An arginine sat among the helices and loops of the binding site, offering a positive charge beside a tyrosine and a methionine. It belonged to the target, a ParB N-terminal domain-containing protein from an unclassified Blautia.

Target sequence: MNGIVSIPVEEIHSFHDHPFRLYEGERLEDMVQSIRDHGVLNPVIVRKAARGYEMLAGHNRTNAAKISGLTEIPAIQYLSGFAEAD

The starting design was a 93-residue minibinder: SRKEIVEKIKEVLSKLKENLKIVKELFKKSYKELSEDDRENYKMLISLIESTVKQLEKVVKNHKKISKSLLKAYLINTANFLEDVIRIVKALQ

In silico complex, binder last:
């Protein structure tokens, strides 16, 4: 699928205006193991920010990818405006 | 078990199709009021959901040729993706 790019996980910032509850425990462990074995299978959604990228979707997959030791993940970059009307 | 994983994948697939329909209806309904950027964002979201639906349809059809570990990976990834889709759809409504 065109439009998917690989971006460094360290350049992705969480959307902290709306606290997001991440997976914990067995649910997180299962996702981490899955990512270690097979990678991130569905891209996350970001938009460009002043520094790096702001995460719009995929917080759990990104968190698990970091724990798994990945340095990059597949992403689709949204253009400005789509989630701003919150 | 393999059967349980496949049944859960079918549930994710069904819910992705439901949300895809909603997104397409919202896109059509709001098209003239959307900015060019938002029209493109809708197109990218629709394409991503469609691609995931097609991927899962193939997985369900061919699940016996897919390792149980990989089936579980599809389920975990796409169920989490579905959670994101549901949140995005709520925000668009």
């Amino acid at each position: 699928m065109n439009g998917i790019v690989s971006i460094p996980v360290e350049e992705i910032h969480s959307f902290h205006d709306h606290p997001f509850r991440l997976y914990e425990g067995e649910r997180l462990e299962d996702m981490v193991q899955s990512i270690r074995d097979h990678g991130v299978l569905n891209p996350v959604i970001v938009r460009k920010a002043a520094r790096g990228y702001e995460m719009l979707a995929g917080h759990n997959r990104t968190n698990a990818a970091k724990i798994s030791g990945l340095t990059e993940i597949p992403a689709i970059q949204y253009l400005s405006g789509f989630a701003e009307a919150d | 078990s393999r059967k349980e994983i496949v049944e859960k994948i079918k549930e994710v697939l069904s819910k992705l199709k439901e949300n895809l329909k909603i997104v397409k209806e919202l896109f059509k309904k709001s098209y003239k009021e959307l900015s060019e950027d938002d029209r493109e964002n809708y197109k990218m979201l629709i394409s991503l959901i469609e691609s995931t639906v097609k991927q899962l349809e193939k997985v369900v059809k061919n699940h016996k040729k897919i390792s149980k570990s990989l089936l579980k990976a599809y389920l975990i990834n796409t169920a989490n993706f579905l959670e994101d889709v549901i949140r995005i759809v709520k925000a668009l409504q």

All structures and binding outcomes described here were computed, and none was tested by experiment.

Two binder helices formed the starting interface. Helix 3 ran past target H38, L41, M31 and Y23 and reached the arginine, R61. Helix 2 lay against a largely nonpolar surface that included target P43, I76, Y78, L79 and F82. Each variant was made from, and compared with, the best design up to that point, called the parent sequence.

## Variant 1: N41S

N41S was expected to weaken binding. In helix 2, binder N41 had rested against target Y78, L79 and F82 and hydrogen-bonded to the L79 backbone. Serine kept the bond but lost the packing against L79, and binder M44 drew away from target Y78. The smaller side chain may have left this patch less well filled, and it was not kept.

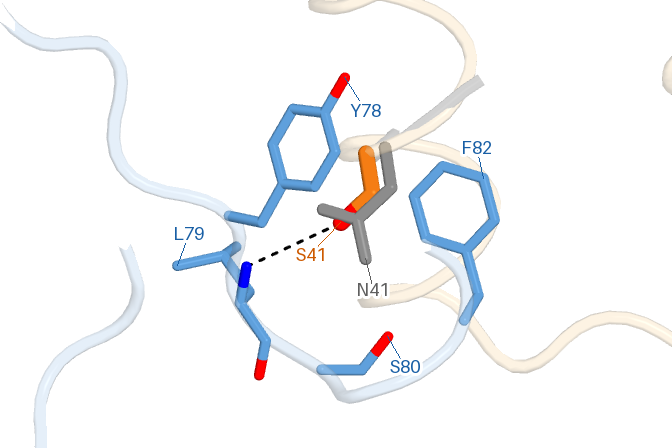
N41S beside target Y78, L79, S80 and F82, with the old side chain in gray, the new one in orange and target residues in blue. Each close-up shows one of several predicted models, with close polar atoms joined by dashes; the text goes by what most predictions agree on, which may be fewer bonds.

## Variant 2: N41Q and L48F

With N41Q and L48F, the binder was predicted to bind far less readily. Binder N41 had met the target loop around L79, while L48 had fitted against target M1, P43 and I76. No reliable complex emerged, so the new contacts were unknown. Both substitutions added bulk to helix 2 and may have crowded the interface, but neither could be blamed alone. Both were discarded.

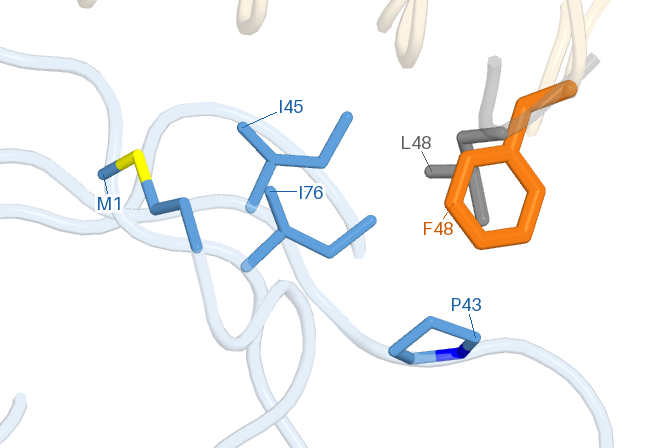
L48F with target M1, P43, I45 and I76.

## Variant 3: D38H and N41L

Against the target, D38H and N41L made for an essentially unchanged binder in the prediction. H38 gave up the aspartate's hydrogen bond to the target F82 backbone, and L41 of the binder retained only the contact with target Y78. Other packing on that loop also fell away, but binder M44 reached target I45, and helix 3 gained contacts with target S34 and Y23. The gains may have offset the losses. The parent sequence stayed as it was.

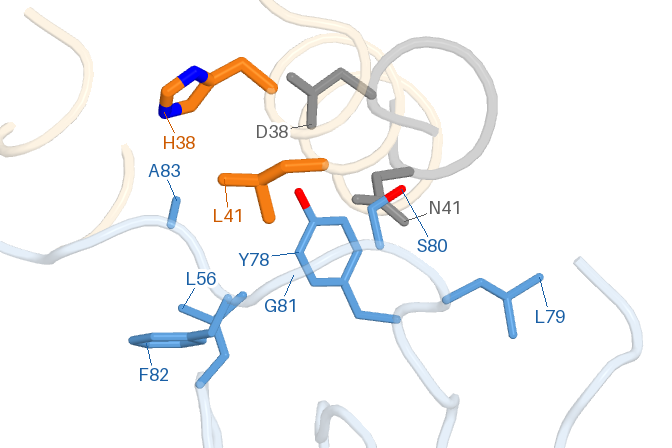
N41L and D38H near target Y78, L79, S80, G81 and F82.

## Variant 4: N77W

N77W was expected to weaken binding severely. Binder N77, in the middle of helix 3, had touched target L41 and hydrogen-bonded to its backbone. With tryptophan, the binder could not be placed with confidence. A side chain that bonds to the target's main chain lies close to it, and there was probably too little room for a double ring. Asparagine was retained.

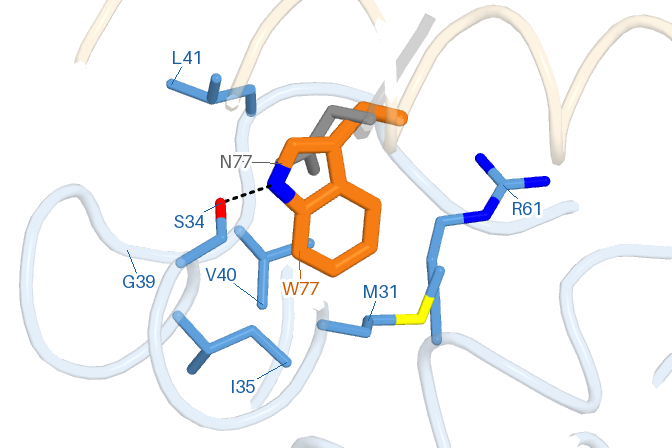
N77W among target M31, S34, G39, V40, L41 and R61.

## Variant 5: E36K and D38E

Carrying E36K and D38E, the binder was predicted to bind more readily. Position 36 of helix 2 made no lasting target contact with either side chain. At position 38, the longer glutamate exchanged a hydrogen bond to the target F82 backbone for packing against target G81 and F82. Either the added reach or the charge reversal at position 36 could have helped. Both substitutions entered the parent sequence.

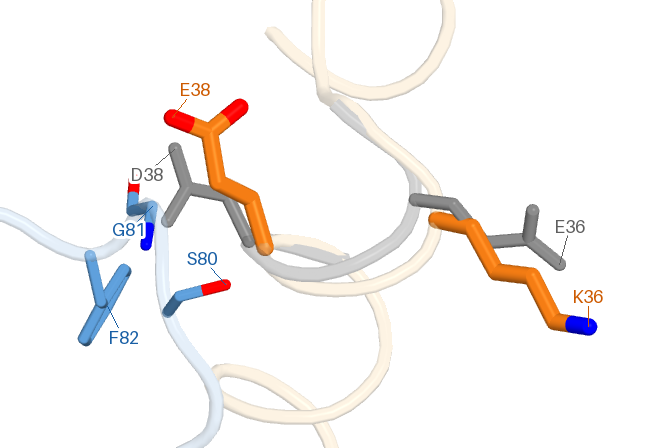
D38E and E36K, shown with target S80, G81 and F82.

## Variant 6: A73E

A73E made for a much worse binder in the model. Binder A73 had set its methyl group against target H38, where helix 3 passed close to a target helix. The glutamate variant gave no dependable structure of the complex. A long, charged side chain was probably hard to accommodate in so narrow a space, and alanine stayed.

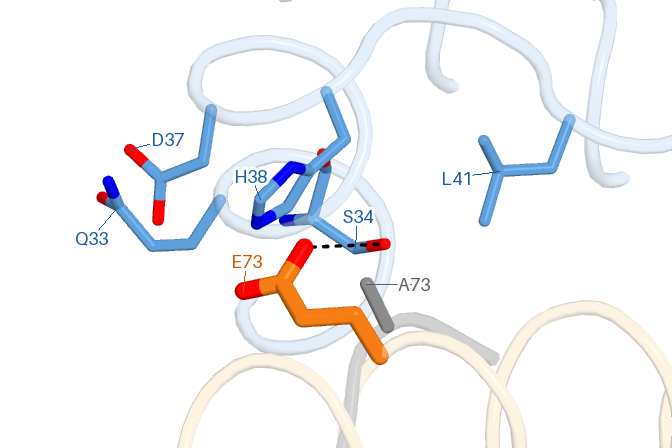
A73E facing target Q33, S34, D37, H38 and L41.

## Variant 7: E38W and D84T

E38W and D84T were expected to weaken binding greatly. Binder E38 had lain against target G81 and F82. In helix 3, D84 had touched target A57, hydrogen-bonded to the G58 backbone and formed a salt bridge with R61. The variant's position on the target was uncertain. Neutral threonine could not have kept the salt bridge, but the bulky tryptophan may also have contributed. Neither was carried forward.

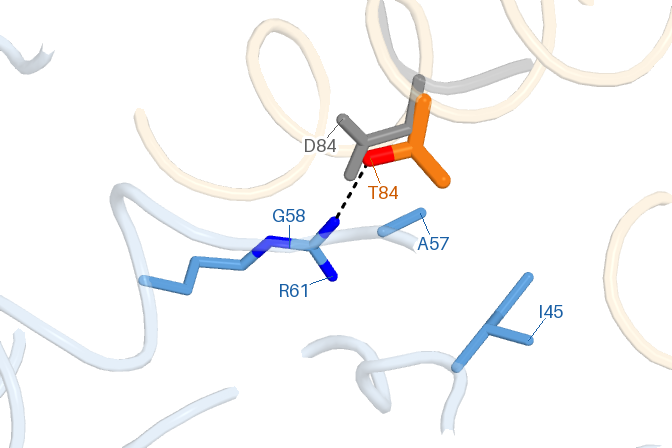
D84T with target I45, A57, G58 and R61.

## Variant 8: N80D

With N80D, the binder was predicted to engage the target more readily. Binder N80, in helix 3, had hydrogen-bonded to target Y23 and R61 and touched M31. Aspartate kept the Y23 bond and the M31 contact, packed against Y23 and R61, and formed a salt bridge with the arginine. Because the two side chains are almost the same shape, the gain most likely came from charge: target R61 now had two acidic partners, binder D80 and D84, one helical turn apart. N80D joined the parent sequence.

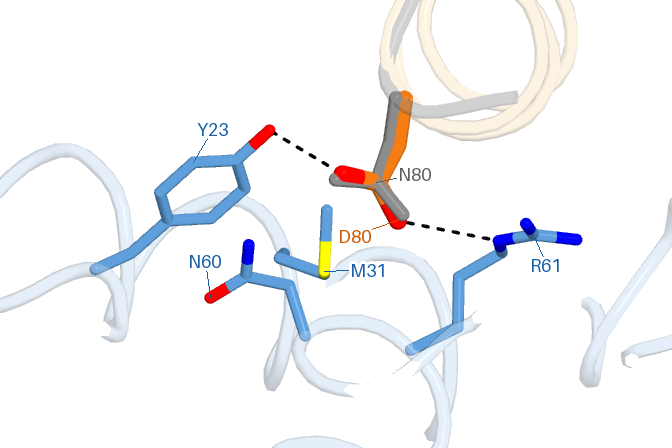
N80D beside target Y23, M31, N60 and R61.

## Variant 9: I76L and D84Q

Against the target, I76L and D84Q made for a far worse predicted binder. Leucine at binder position 76 touched target D30 and M31, as isoleucine had. Q84 preserved the contacts with target A57 and G58 but reduced the R61 salt bridge to a hydrogen bond. A new salt bridge between binder K72 and target D30 did not rescue the variant. The lost charge was the likeliest cause, although an effect of leucine's different branching could not be excluded. The pair was rejected.

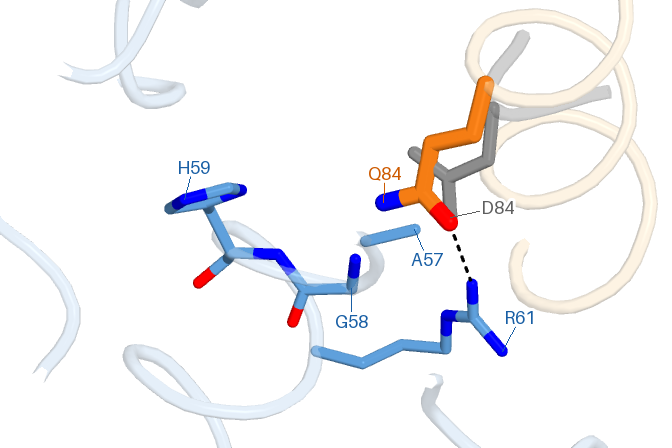
D84Q with target A57, G58, H59 and R61.

## Variant 10: Y74H and D80R

Y74H and D80R were expected to weaken binding sharply. Binder Y74 had covered target L41, and D80 had paired with target R61. No trustworthy bound arrangement was found. An arginine at position 80 would plausibly repel R61, while histidine would offer L41 less nonpolar surface, and the two effects could not be separated. The parent sequence was kept.

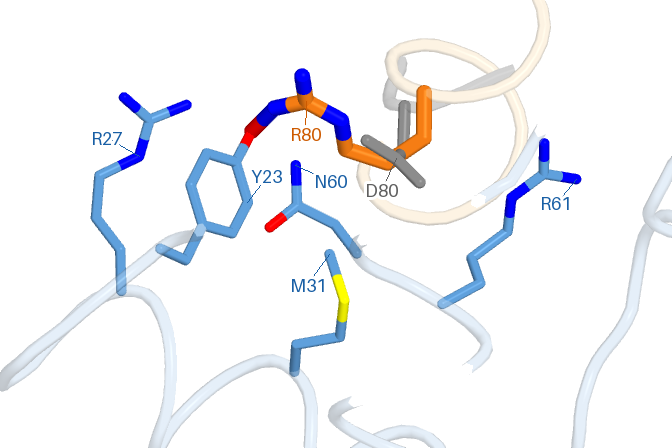
D80R near target Y23, R27, M31, N60 and R61.

## Variant 11: A79G

Bearing A79G, the binder was predicted to bind about as before. Neither residue at this helix 3 position was in steady contact with the target. Glycine generally makes a helix less stable, but no such cost was evident in the modelled binding. The substitution was not adopted.

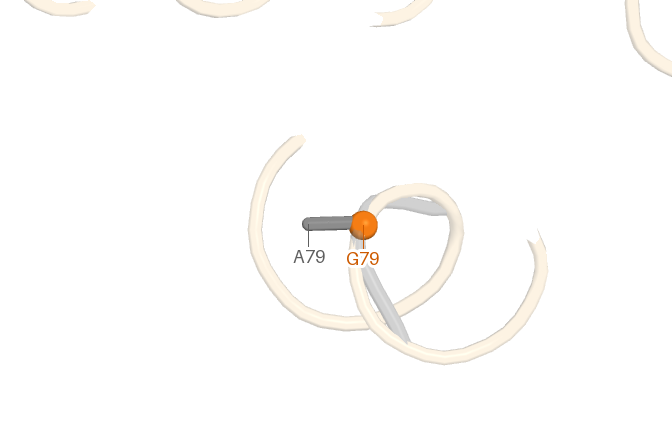
A79G, with no target residue near enough to be drawn.

## Variant 12: D37E

D37E made for a binder of much the same computed quality. Binder D37, in helix 2, had touched target L79 and S80 and hydrogen-bonded to S80. Glutamate kept only the L79 contact, while binder K72 gained a salt bridge to target D30. Either the S80 bond mattered little or its loss was compensated. Aspartate remained.

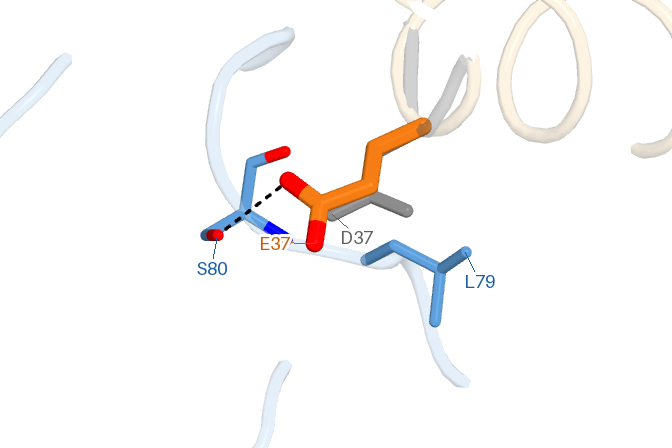
D37E beside target L79 and S80.

## Variant 13: A73Q

A73Q was expected to weaken binding greatly. Glutamine still touched target H38 and added hydrogen bonds to the side chain and backbone of target S34. However, binder S69 lost its bond to target H38, and binder N77 traded its bond to the target L41 backbone for one to S34. Together with A73E, this suggested that a long side chain here disturbed the seating of helix 3, even when it made bonds of its own. Alanine was retained.

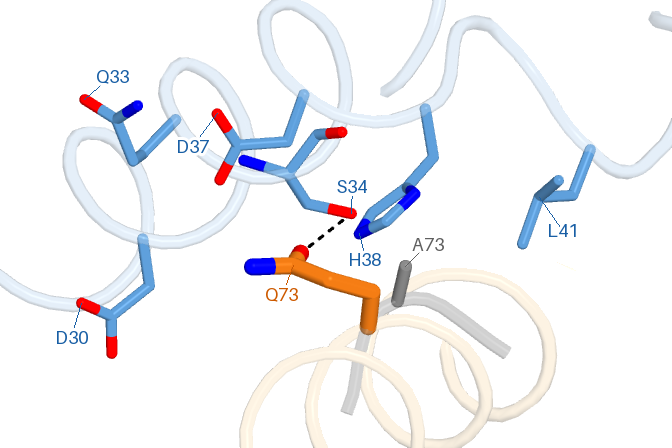
A73Q facing target D30, Q33, S34, D37, H38 and L41.

## Variant 14: L48I

With L48I, the binder was predicted to bind less readily. In the parent sequence, L48 of helix 2 lay against target P43 and I76, whereas isoleucine met only target M1. The two side chains are equal in size, but isoleucine branches nearer the backbone and apparently fitted this nonpolar patch less well. Leucine stayed.

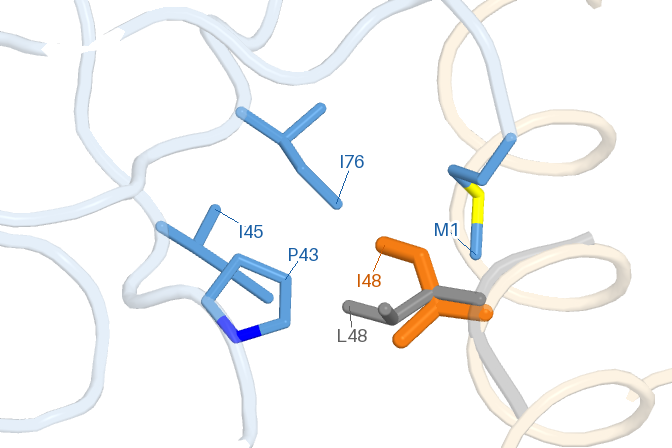
L48I with target M1, P43, I45 and I76.

## Variant 15: F81Y

Against the target, F81Y made for a worse binder in the model. Binder F81, in helix 3, had rested on target N42, but tyrosine only grazed N42 and R61. Binder E38 also lost contact with target G81. The added hydroxyl may have displaced the ring without finding a hydrogen-bond partner, and the substitution was dropped.

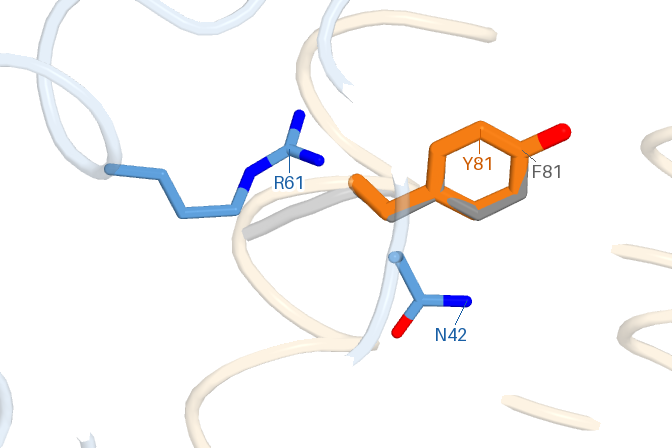
F81Y near target N42 and R61.

## Variant 16: E38R and E83Y

E38R and E83Y were expected to leave binding roughly as it was. Binder E38 had touched target G81, and arginine merely brushed S80 and G81. In helix 3, Y83 gave up the glutamate's hydrogen bond to target Y23 and salt bridge with R27, and settled against target F20. That salt bridge thus seemed replaceable, at least in this pairing, perhaps because aromatic packing made up for it. The parent sequence was unchanged.

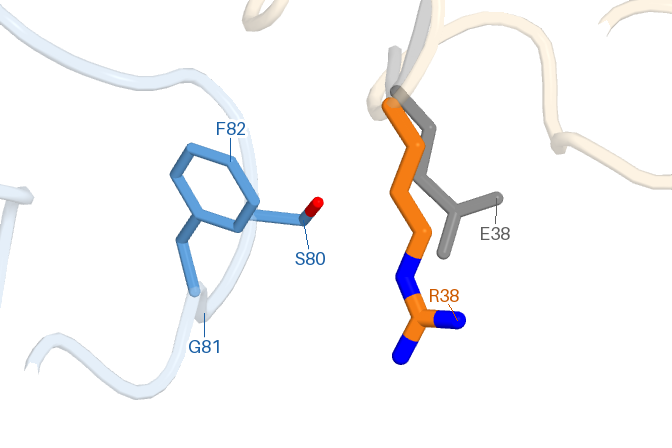
E38R with target S80, G81 and F82.

## Variant 17: L45Y and N77H

Carrying L45Y and N77H, the binder was predicted to bind much as before. Binder L45 had scarcely reached the target, whereas tyrosine packed against target I45. H77 kept the bond to the target L41 backbone, added one to the G39 backbone and made wider contact with S34, V40 and R61. Elsewhere, binder Q55 replaced T52 as the partner of target N42, and binder D80 and E38 lost some packing. The contacts did not make clear why the additions brought no net gain. Neither substitution was kept.

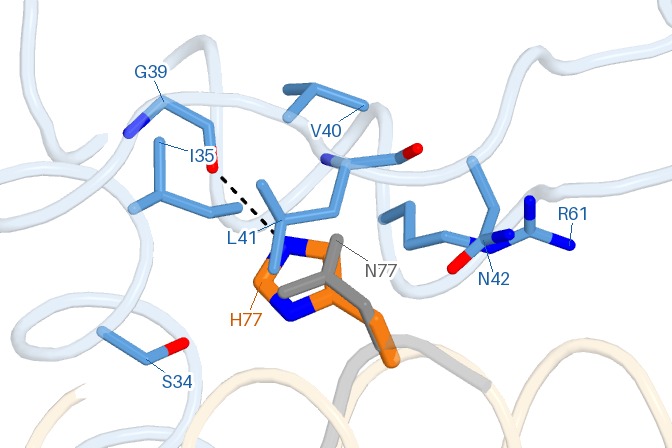
N77H among target S34, G39, V40, L41, N42 and R61.

## Variant 18: E38Q

E38Q made for a practically unchanged binder in the prediction. Glutamine lost the contact with target G81 and found no steady replacement, and binder L92 parted from target F82. Neither the charge nor the packing of E38 therefore appeared important at this stage. Glutamate remained in the parent sequence.

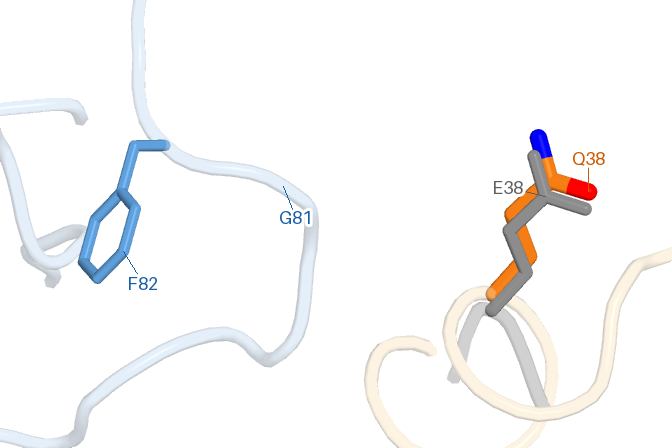
E38Q beside target G81 and F82.

## Variant 19: N77Q

N77Q was expected to improve binding. Glutamine preserved the packing and backbone bond at target L41 and added hydrogen bonds to target S34 and the G39 backbone. Nearby, binder L70 gained a backbone hydrogen bond to target H38, and binder A73 met target S34. One extra methylene apparently let the amide reach several partners while helix 3 stayed closely seated. The substitution was carried forward.

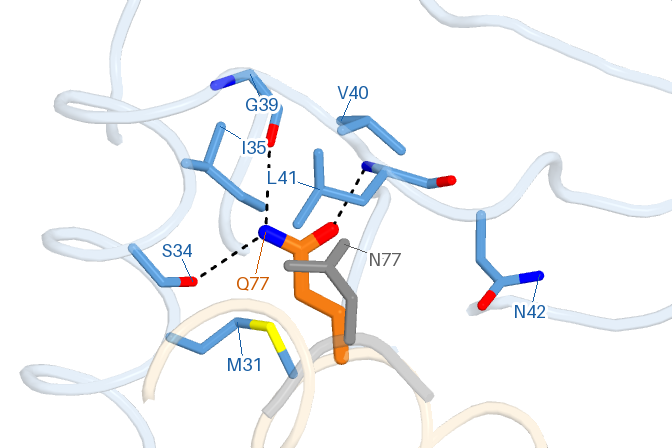
N77Q among target M31, S34, G39, V40, L41 and N42.

## The resulting design

The best design overall combined E36K, D38E, N77Q and N80D, and was predicted to bind far better than the starting design.

Final sequence: SRKEIVEKIKEVLSKLKENLKIVKELFKKSYKELSKDERENYKMLISLIESTVKQLEKVVKNHKKISKSLLKAYLIQTADFLEDVIRIVKALQ

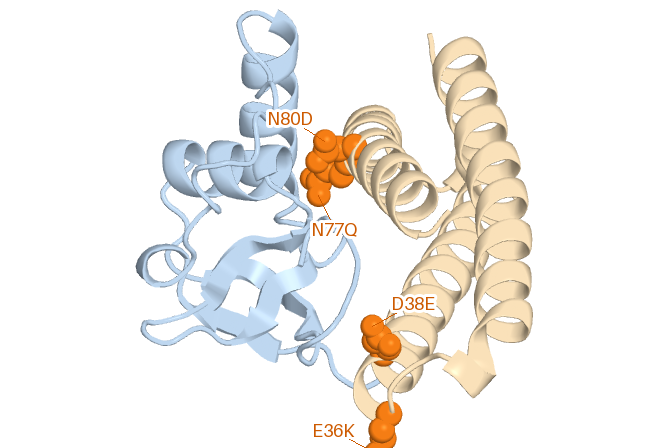
The final complex, with the target in pale blue, the binder in pale orange and the side chains that differ from the start as orange spheres.

The predictions favored a binder anchored by helix 3, with aspartates at positions 80 and 84 to share target R61. Every variant that removed one of these charges fared much worse, although each also carried a second substitution. At binder position 77, they favored glutamine, which bonded to target S34 and the backbone of G39 and L41. Histidine was tolerated there alongside L45Y, but tryptophan was not tolerated.

Close fit mattered around these polar contacts. The models preferred alanine at binder position 73 against target H38, phenylalanine at 81 against target N42, and leucine at 48 against target P43 and I76. Asparagine served better than serine at binder position 41, while positions 37, 38, 79 and, in one pairing, 83 accepted some change. The predictions argued against long side chains at 73, a very large ring at 77, isoleucine at 48, a hydroxyl on the ring at 81, and neutral or positive replacements for the two aspartates facing the target's arginine.